Mutating a nanobody against ferredoxin

The target was a ferredoxin, a small iron–sulfur protein that carries electrons.

Target sequence: MPRNGDTRCGHRRRRAPARYSPKRRNDSVTYVIAQPCVDLKDKACIEECPVDCIYEGQRSLYIHPDECVDCGACEPVCPVEAIFYEDDTPEEWKDYYKANVEFFDELGSPGGASKLGLIERDHPFIAALPPQEHDE

Starting nanobody sequence: QVQLQESGGGLVQPGGSLRLSCAASGSVDRIIAMGWYRQAPGKQREQVATIFSSGRILYADSVKGRFTISRDNAKNTVYLQMNSLKPEDTAVYYCNAATTYDYTPDEFSWGQGTQVTVSS

Here is the predicted structure of the unmutated complex.
Amino acid sequence: MPRNGDTRCGHRRRRAPARYSPKRRNDSVTYVIAQPCVDLKDKACIEECPVDCIYEGQRSLYIHPDECVDCGACEPVCPVEAIFYEDDTPEEWKDYYKANVEFFDELGSPGGASKLGLIERDHPFIAALPPQEHDE
Amino acid sequence: QVQLQESGGGLVQPGGSLRLSCAASGSVDRIIAMGWYRQAPGKQREQVATIFSSGRILYADSVKGRFTISRDNAKNTVYLQMNSLKPEDTAVYYCNAATTYDYTPDEFSWGQGTQVTVSS
């Protein structure tokens, strides 16, 4: 299990159909999972995502920016209000936006989170966070 | 790929102060976070303070208001100013650094540790 560096290096495929090109909409293009999700991972949002684009890392969840269809169904079901429309992400949580996007740089676009299950890693910013305390 | 050199530990009386330093070398342009952890005998290692390249700072509740982390970007060095020290702060303090390549804590760079002892 603690095999660091056992990654899917090398073969990176960008799946970028014109239909899902980022930033073409008149609104924000994706939702962002921020600090309240870290070390909690409630996962109610996964059940609501019609395209299965919410991926599970070790400490947090990540919404795939290109697979997300901007439907918003995940946001109201999060019991800790961890999910923000991209343009509404608080300034104090800009690092989480970057982490959500960059998590997929090596993974590419798998086309569904259920194909991967638990990914035993996190974006380096999330991995470096101290343990997060939550009061429900 | 990042080497860390800690300094500044020692013995102090309760209520005293110490300043720890951690200088980074090597692939420092890749660092996204540096910080301090501590481990007392028989206890788990716990986070103390972390400073991110973005400027974000996070403290453990047990040290808030007493410890201050800061960074000197010209020297690639982080400091931990520890004031109002208590016997419960006695531990080995470890500097760490996370880079853009570190996806798990096992991949972080760690210093050798420096002893802080708070005792009469």

The site on the target comprised the helical residues Asp95, Pro124, Phe125, Ala127 and Ala128, and the loop residues Glu106, Glu120, Arg121, Asp122, Leu129 and Pro130. It thus combined a hydrophobic patch with several charged side chains. Numbering runs sequentially along each chain and follows no antibody scheme.

The starting nanobody engaged the site through Ile32 in CDR1; Phe52, Ser54, Arg56 and Leu58 in CDR2; Tyr103, Thr104 and Phe108 in CDR3; and Gln47 in the framework. Each step mutated the best design so far, called the template, and was compared with it. All structures and effects on binding were predicted by computer, and none was measured.

Step 1. I32L+D102S changed CDR1's Ile32, which packed against target Pro124 and Phe125, and CDR3's Asp102, which grazed target Pro124 and Ala127. Against the target, this form was predicted to perform worse than the template and was dropped. Its placement on the target was uncertain, so no contacts were available to explain the decline.

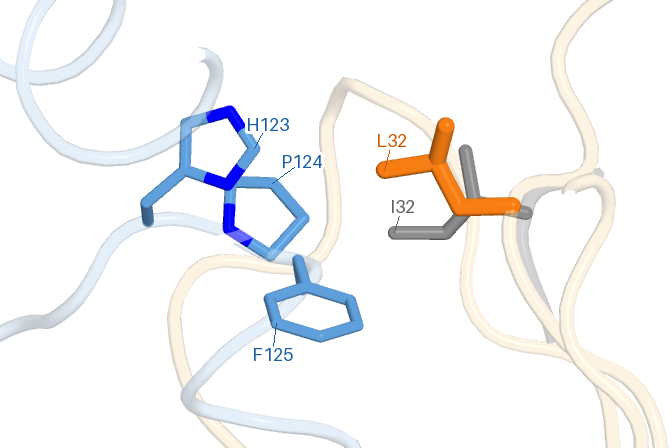
I32L is shown near target His123, Pro124 and Phe125, with the old side chain gray, the new one orange and target residues blue. The close-ups each come from a single predicted structure, whose polar contacts are dashed; the text counts only contacts that most of the models share.

Step 2. T100L+F108H altered two CDR3 residues: Thr100, which brushed target Pro124, and Phe108, which lay against target Ala127 and Ala128. The mutant was expected to bind far less avidly than the template and was discarded. No reliable bound arrangement emerged. A larger leucine may have disturbed the loop, or histidine may have suited the alanines poorly.

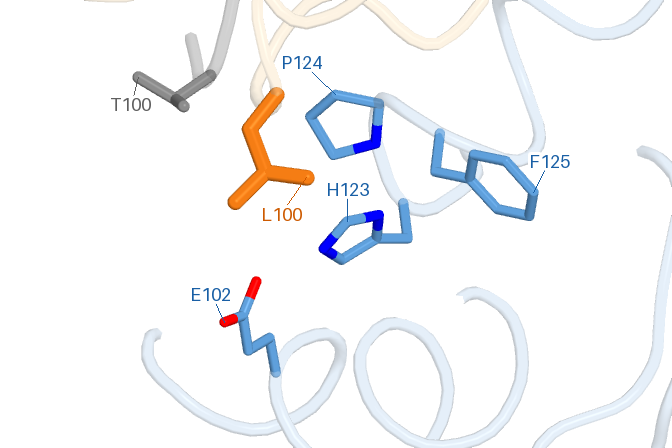
T100L is laid onto the earlier design's pose, near target Glu102, His123, Pro124 and Phe125.

Step 3. D102S alone replaced the CDR3 aspartate that lightly touched target Pro124 and Ala127. Once it was introduced, the nanobody became a tighter binder in the prediction, and this design became the template. Ser102 made the same faint contacts, while binder Tyr103 stopped packing against target His123, so contacts did not explain the gain. Removing a negative charge near acidic target residues may have helped. The result also pointed to I32L as the likely liability in step 1.

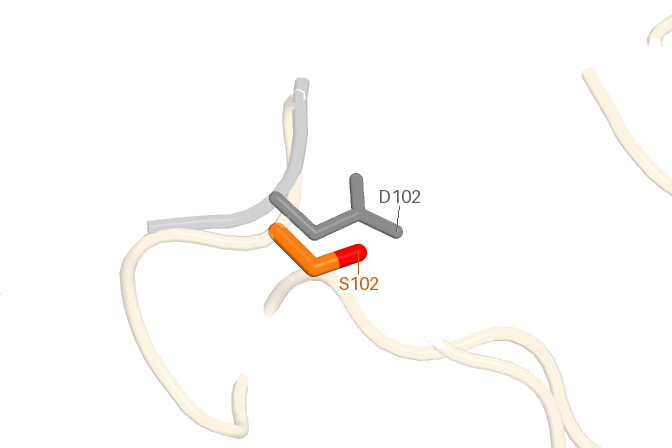
D102S is shown with no target residue close enough to be drawn.

Step 4. Y101S+F108Q replaced two CDR3 aromatics: Tyr101, in glancing contact with target Pro124, and Phe108, resting on target Ala127 and Ala128. Here the pair raised predicted binding, and both mutations joined the template. Ser101 still only grazed Pro124, whereas Gln108 formed a hydrogen bond to the backbone of Ala127. A side-chain amide can pair with exposed backbone as a phenyl ring cannot. That was a plausible source of the gain, although neither mutation was tested alone.

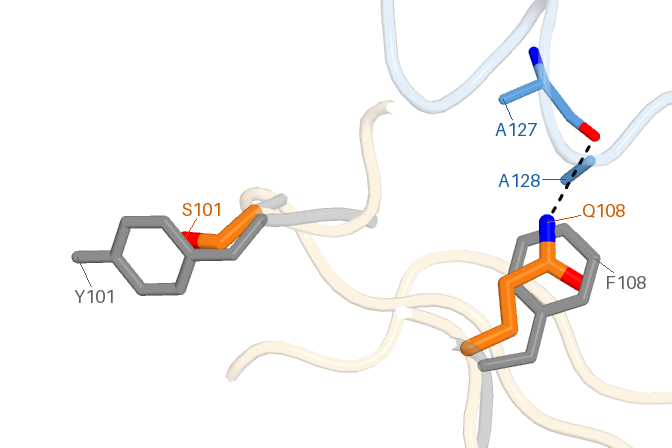
Y101S+F108Q is shown with target Ala127 and Ala128.

Step 5. A33S+Y103Q changed CDR1's Ala33, which skimmed target Ala128, and CDR3's Tyr103. In this template the tyrosine hydrogen-bonded to target Glu106, packed against Arg121 and Pro124, and shared a backbone-to-backbone hydrogen bond with Asp122. Predicted binding under these mutations was severely impaired, and the template stood. The variant could not be placed with confidence. Glutamine lacks the broad ring that lay on the arginine and proline, which may have mattered, but A33S could also have contributed.

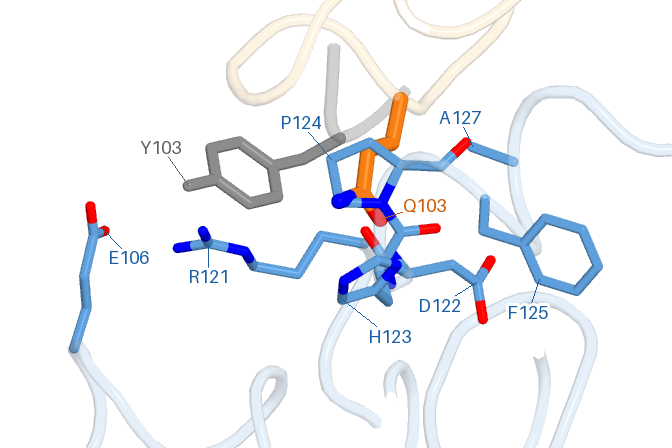
Y103Q is laid onto the earlier design's pose, among target residues including Glu106, Arg121, Asp122 and Pro124.

Step 6. T99F+Y103K replaced CDR3's Thr99, which just reached target Pro124, and Tyr103, with its contacts to target Glu106, Arg121, Asp122 and Pro124. This form was computed to perform far worse than the template and was not kept. It had no dependable pose. Lysine might in principle pair with Glu106, but it would also remove the ring and bring positive charge near Arg121. The added bulk at binder position 99 was another possible cause.

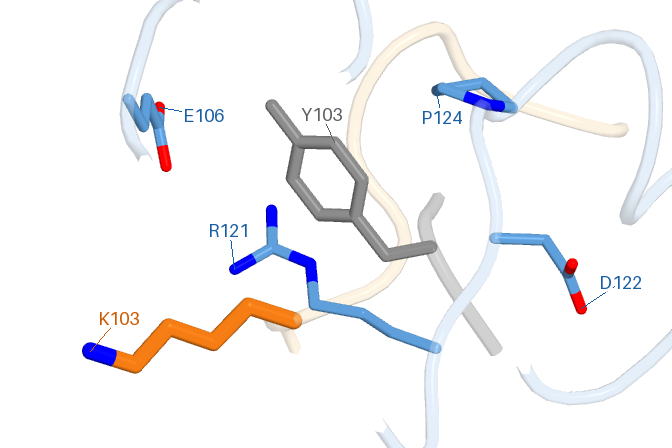
Y103K is laid onto the earlier design's pose, beside target Glu106, Arg121, Asp122 and Pro124.

Step 7. T100Q+S102P changed two CDR3 residues at the fringe of the interface, where Thr100 brushed target Pro124 and Ser102 brushed Pro124 and Ala127. The mutant was expected to bind much less avidly than the template and was set aside. Its binding geometry was unresolved. Proline restricts the backbone and could have distorted the loop beside binder Tyr103, although its effect was not separated from that of Gln100.

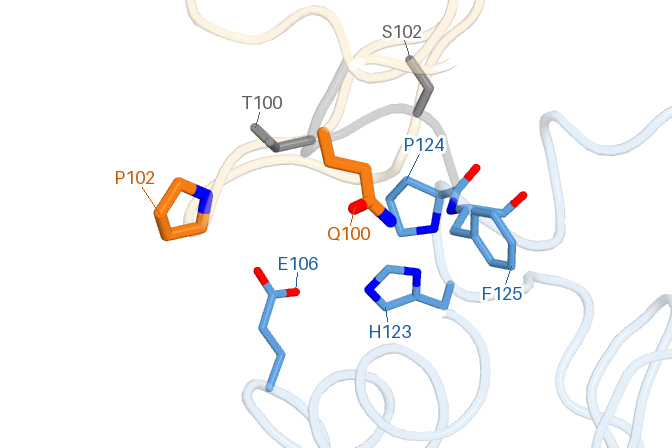
T100Q+S102P is laid onto the earlier design's pose, with target Glu106, His123, Pro124 and Phe125.

Step 8. S102A+Y103F removed the hydroxyls from Ser102, in light contact with target Pro124 and Ala127, and Tyr103, the hydrogen-bond partner of target Glu106. With this pair introduced, the nanobody became a far weaker binder in the model, and the template was retained. Ala102 had no stable contact. The new phenylalanine packed against the target's own Phe103, Arg121, His123 and Pro124, but the hydrogen bonds to Glu106 and Asp122 were gone. The nanobody shifted and gained some contacts elsewhere, while its Gln47 left target Pro130 and its Phe52 left Ala128 and Leu129. The tyrosine hydroxyl may therefore have helped hold the interface in register.

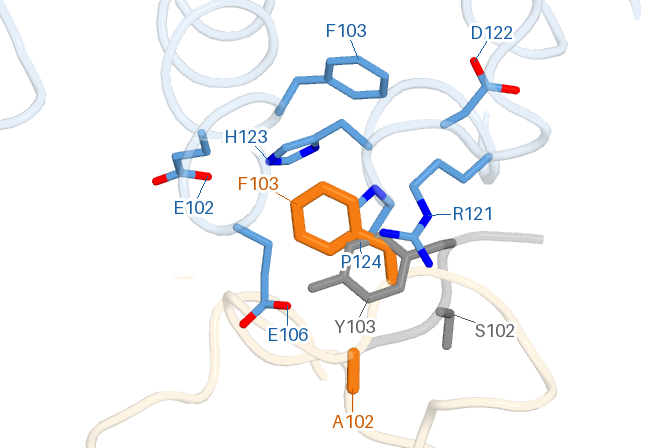
S102A+Y103F is shown among target residues including Phe103, Glu106, Arg121, His123 and Pro124.

Step 9. I32M+R56K changed CDR1's Ile32, then resting on target Pro124, and CDR2's Arg56. The arginine hydrogen-bonded to the backbone of target Glu92, formed a salt bridge with Asp95 and lay against Phe125. Here the mutations sharply lowered predicted binding and were dropped. Met32 touched both Pro124 and Phe125, but Lys56 kept only the bond to Glu92. Preserving the charge had not preserved the contacts. Lost packing between position 56 and Phe125 may have hurt, as may the more flexible methionine.

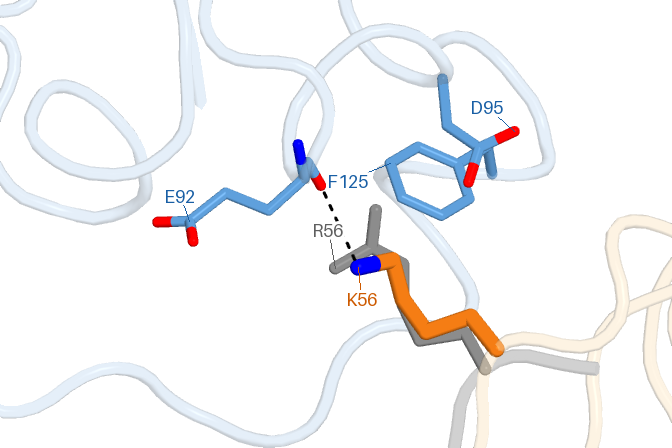
R56K is shown with target Glu92, Asp95 and Phe125.

Step 10. F52L+Q108F replaced CDR2's Phe52, which covered target Phe125, Ala128 and Leu129, and CDR3's Gln108, which bonded to the target's Ala127 backbone. Against the target, this form was predicted to perform far worse than the template, which stayed in place. Leu52 reached only Phe125, and binder Arg56 lost its contact with that ring. Phe108 returned to Ala127 and Ala128 without the hydrogen bond. Both the thinner hydrophobic cover and the missing bond were plausible costs.

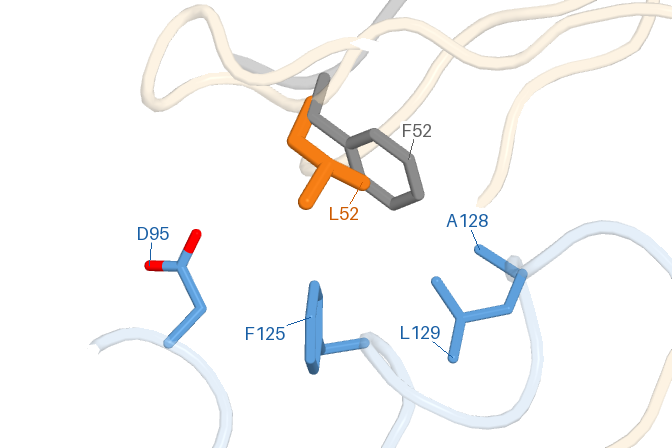
F52L is shown with target Asp95, Phe125, Ala128 and Leu129.

Step 11. R56L+T100I exchanged Arg56, which engaged target Glu92, Asp95 and Phe125, and Thr100, which grazed target Pro124. The mutant was expected to bind less avidly than the template and was not carried forward. Leu56 kept the packing on Phe125 but made no polar contacts, and Ile100 remained marginal. Binder Ala98 gained contact with target Ala128, while binder Thr104 lost Arg121. Either the missing polar contacts or a disturbed CDR3 could have been responsible.

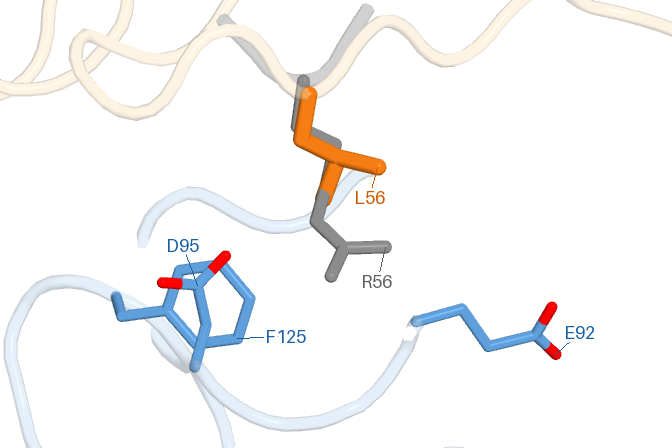
R56L is shown with target Glu92, Asp95 and Phe125.

Step 12. T99I alone changed the CDR3 threonine that scarcely met target Pro124. Modelled binding under this mutation was greatly impaired, and the template was unchanged. No trustworthy pose was found. So faint a contact could hardly explain the loss, which suggested that the small, polar threonine supported the loop's own shape. That reading also fitted step 6, where phenylalanine occupied this position.

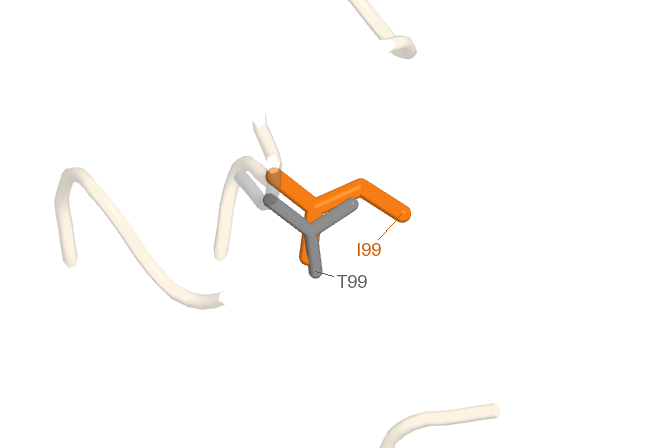
T99I is laid onto the earlier design's pose, with no target residue near enough to be drawn.

Step 13. F52L+Y103F altered the binder's Phe52, on target Phe125, Ala128 and Leu129, and its Tyr103, on target Glu106, Arg121, Asp122 and Pro124. Once both were introduced, the nanobody became a weaker binder by prediction, and neither was kept. Leu52 touched Asp95 and Phe125. The new ring at position 103 packed widely, on target Glu102, Phe103 and Arg121 through Pro124, but the hydrogen bonds were lost. The pose moved, drawing binder Gln47 and Leu58 off Pro130 and Thr104 off Arg121, while binder Thr50 and Leu58 found new contacts. As in step 8, new packing apparently failed to compensate for the lost interactions.

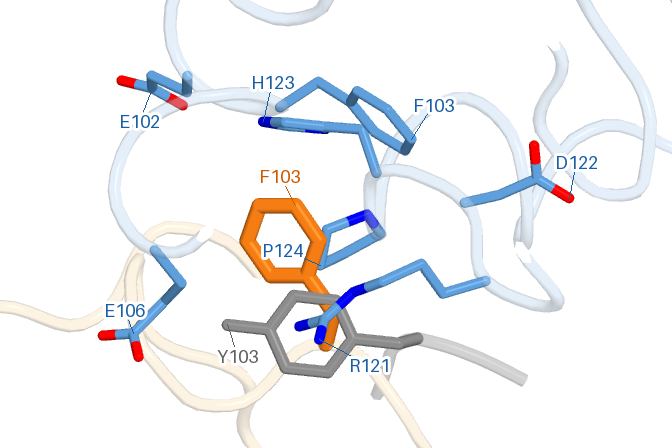
Y103F is shown among target residues including Glu102, Phe103, Glu106, Arg121 and Pro124.

Step 14. T104D replaced the CDR3 threonine that leaned on target Arg121. Here the mutation lowered computed binding by a wide margin and was discarded. Aspartate beside arginine might suggest a salt bridge, but there was no convincing pose to support one. Target Arg121 lies between Glu120 and Asp122, so repulsion from those acids may have outweighed any attraction.

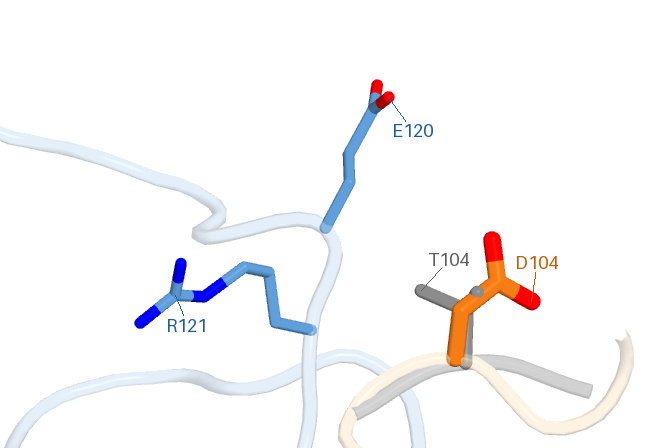
T104D is shown with target Glu120 and Arg121.

Step 15. A33Y+F52Y placed tyrosines at CDR1's Ala33, which brushed target Ala128, and CDR2's Phe52, which sat on target Phe125, Ala128 and Leu129. Predicted binding under this pair was heavily impaired, and the template was retained. The bound arrangement was uncertain. A large ring at position 33 may have crowded the interface, and a hydroxyl at 52 may have been costly to bury on a hydrophobic patch.

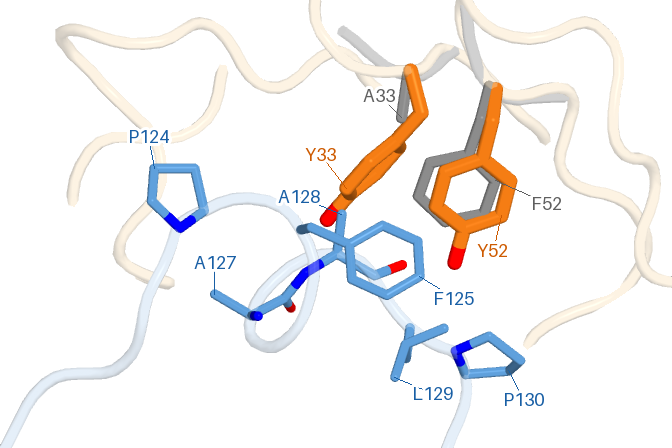
A33Y+F52Y is laid onto the earlier design's pose, near target residues including Phe125, Ala128 and Leu129.

Step 16. S53D+R56L changed two CDR2 residues: Ser53, which had no consistent target contact, and Arg56, which engaged target Glu92, Asp95 and Phe125. Against the target, this form was predicted to perform better than the template and replaced it. Asp53 also made no lasting contact, and Leu56 packed only against Phe125, so the contacts left the gain unexplained. The arginine's salt bridge was evidently dispensable here. Since R56L had also appeared in step 11, the accompanying mutation probably mattered: Asp53 may have helped indirectly, Ile100 may have hurt, or both.

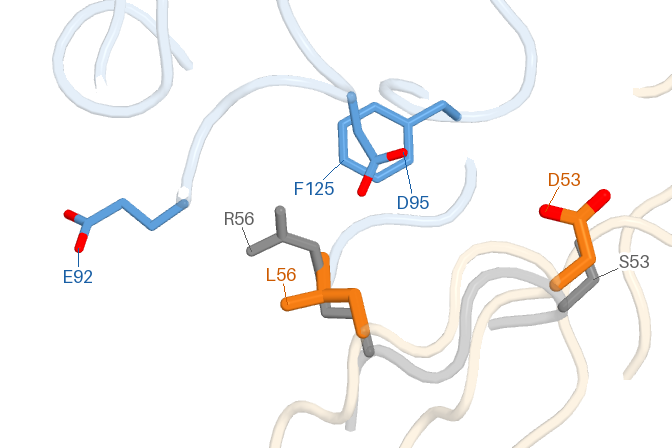
S53D+R56L is shown with target Glu92, Asp95 and Phe125.

The best design overall carried S53D+R56L+Y101S+D102S+F108Q. It was predicted to bind far better than the starting nanobody, with moderate confidence in its modelled interface.

Final sequence: QVQLQESGGGLVQPGGSLRLSCAASGSVDRIIAMGWYRQAPGKQREQVATIFDSGLILYADSVKGRFTISRDNAKNTVYLQMNSLKPEDTAVYYCNAATTSSYTPDEQSWGQGTQVTVSS

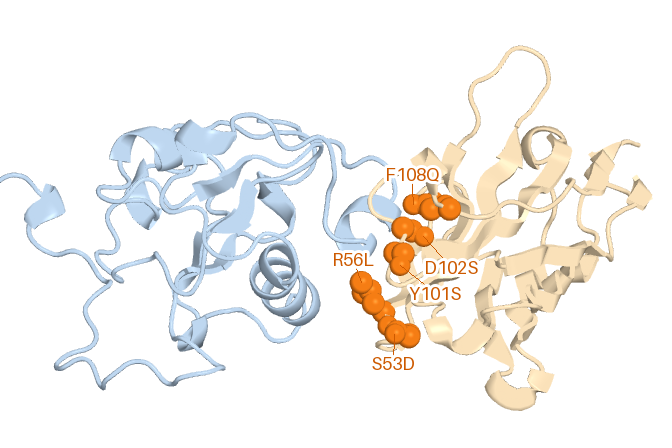
The whole final complex is shown with the target pale blue, the binder pale orange and the side chains that differ from the start as orange spheres.

The predictions favored a binder that covered the target's hydrophobic patch and made specific hydrogen bonds around it. Binder Phe52 spanned target Phe125, Ala128 and Leu129, supported by Ile32 on Pro124 and Phe125, Leu56 on Phe125, and Gln47 and Leu58 on Pro130. Tyrosine was preferred at binder position 103, where it combined packing on target Arg121 and Pro124 with hydrogen bonds to Glu106 and the Asp122 backbone. Binder Ser54 bonded to target Asp95, Gln108 bonded to the Ala127 backbone, and the neutral Thr104 rested on Arg121. Serine was favored at binder position 102, while Ser101 with Gln108, and Asp53 with Leu56, were supported only as pairs.

The clearest things to avoid in the binder, according to the predictions, were aspartate at 102 or 104 and a larger hydrophobic residue at 99. Every variant that replaced Ile32, Ala33, Phe52, Thr100 or Tyr103 also fared worse, even with conservative substitutions, although each of those mutations came with a second one that may have shared the cost.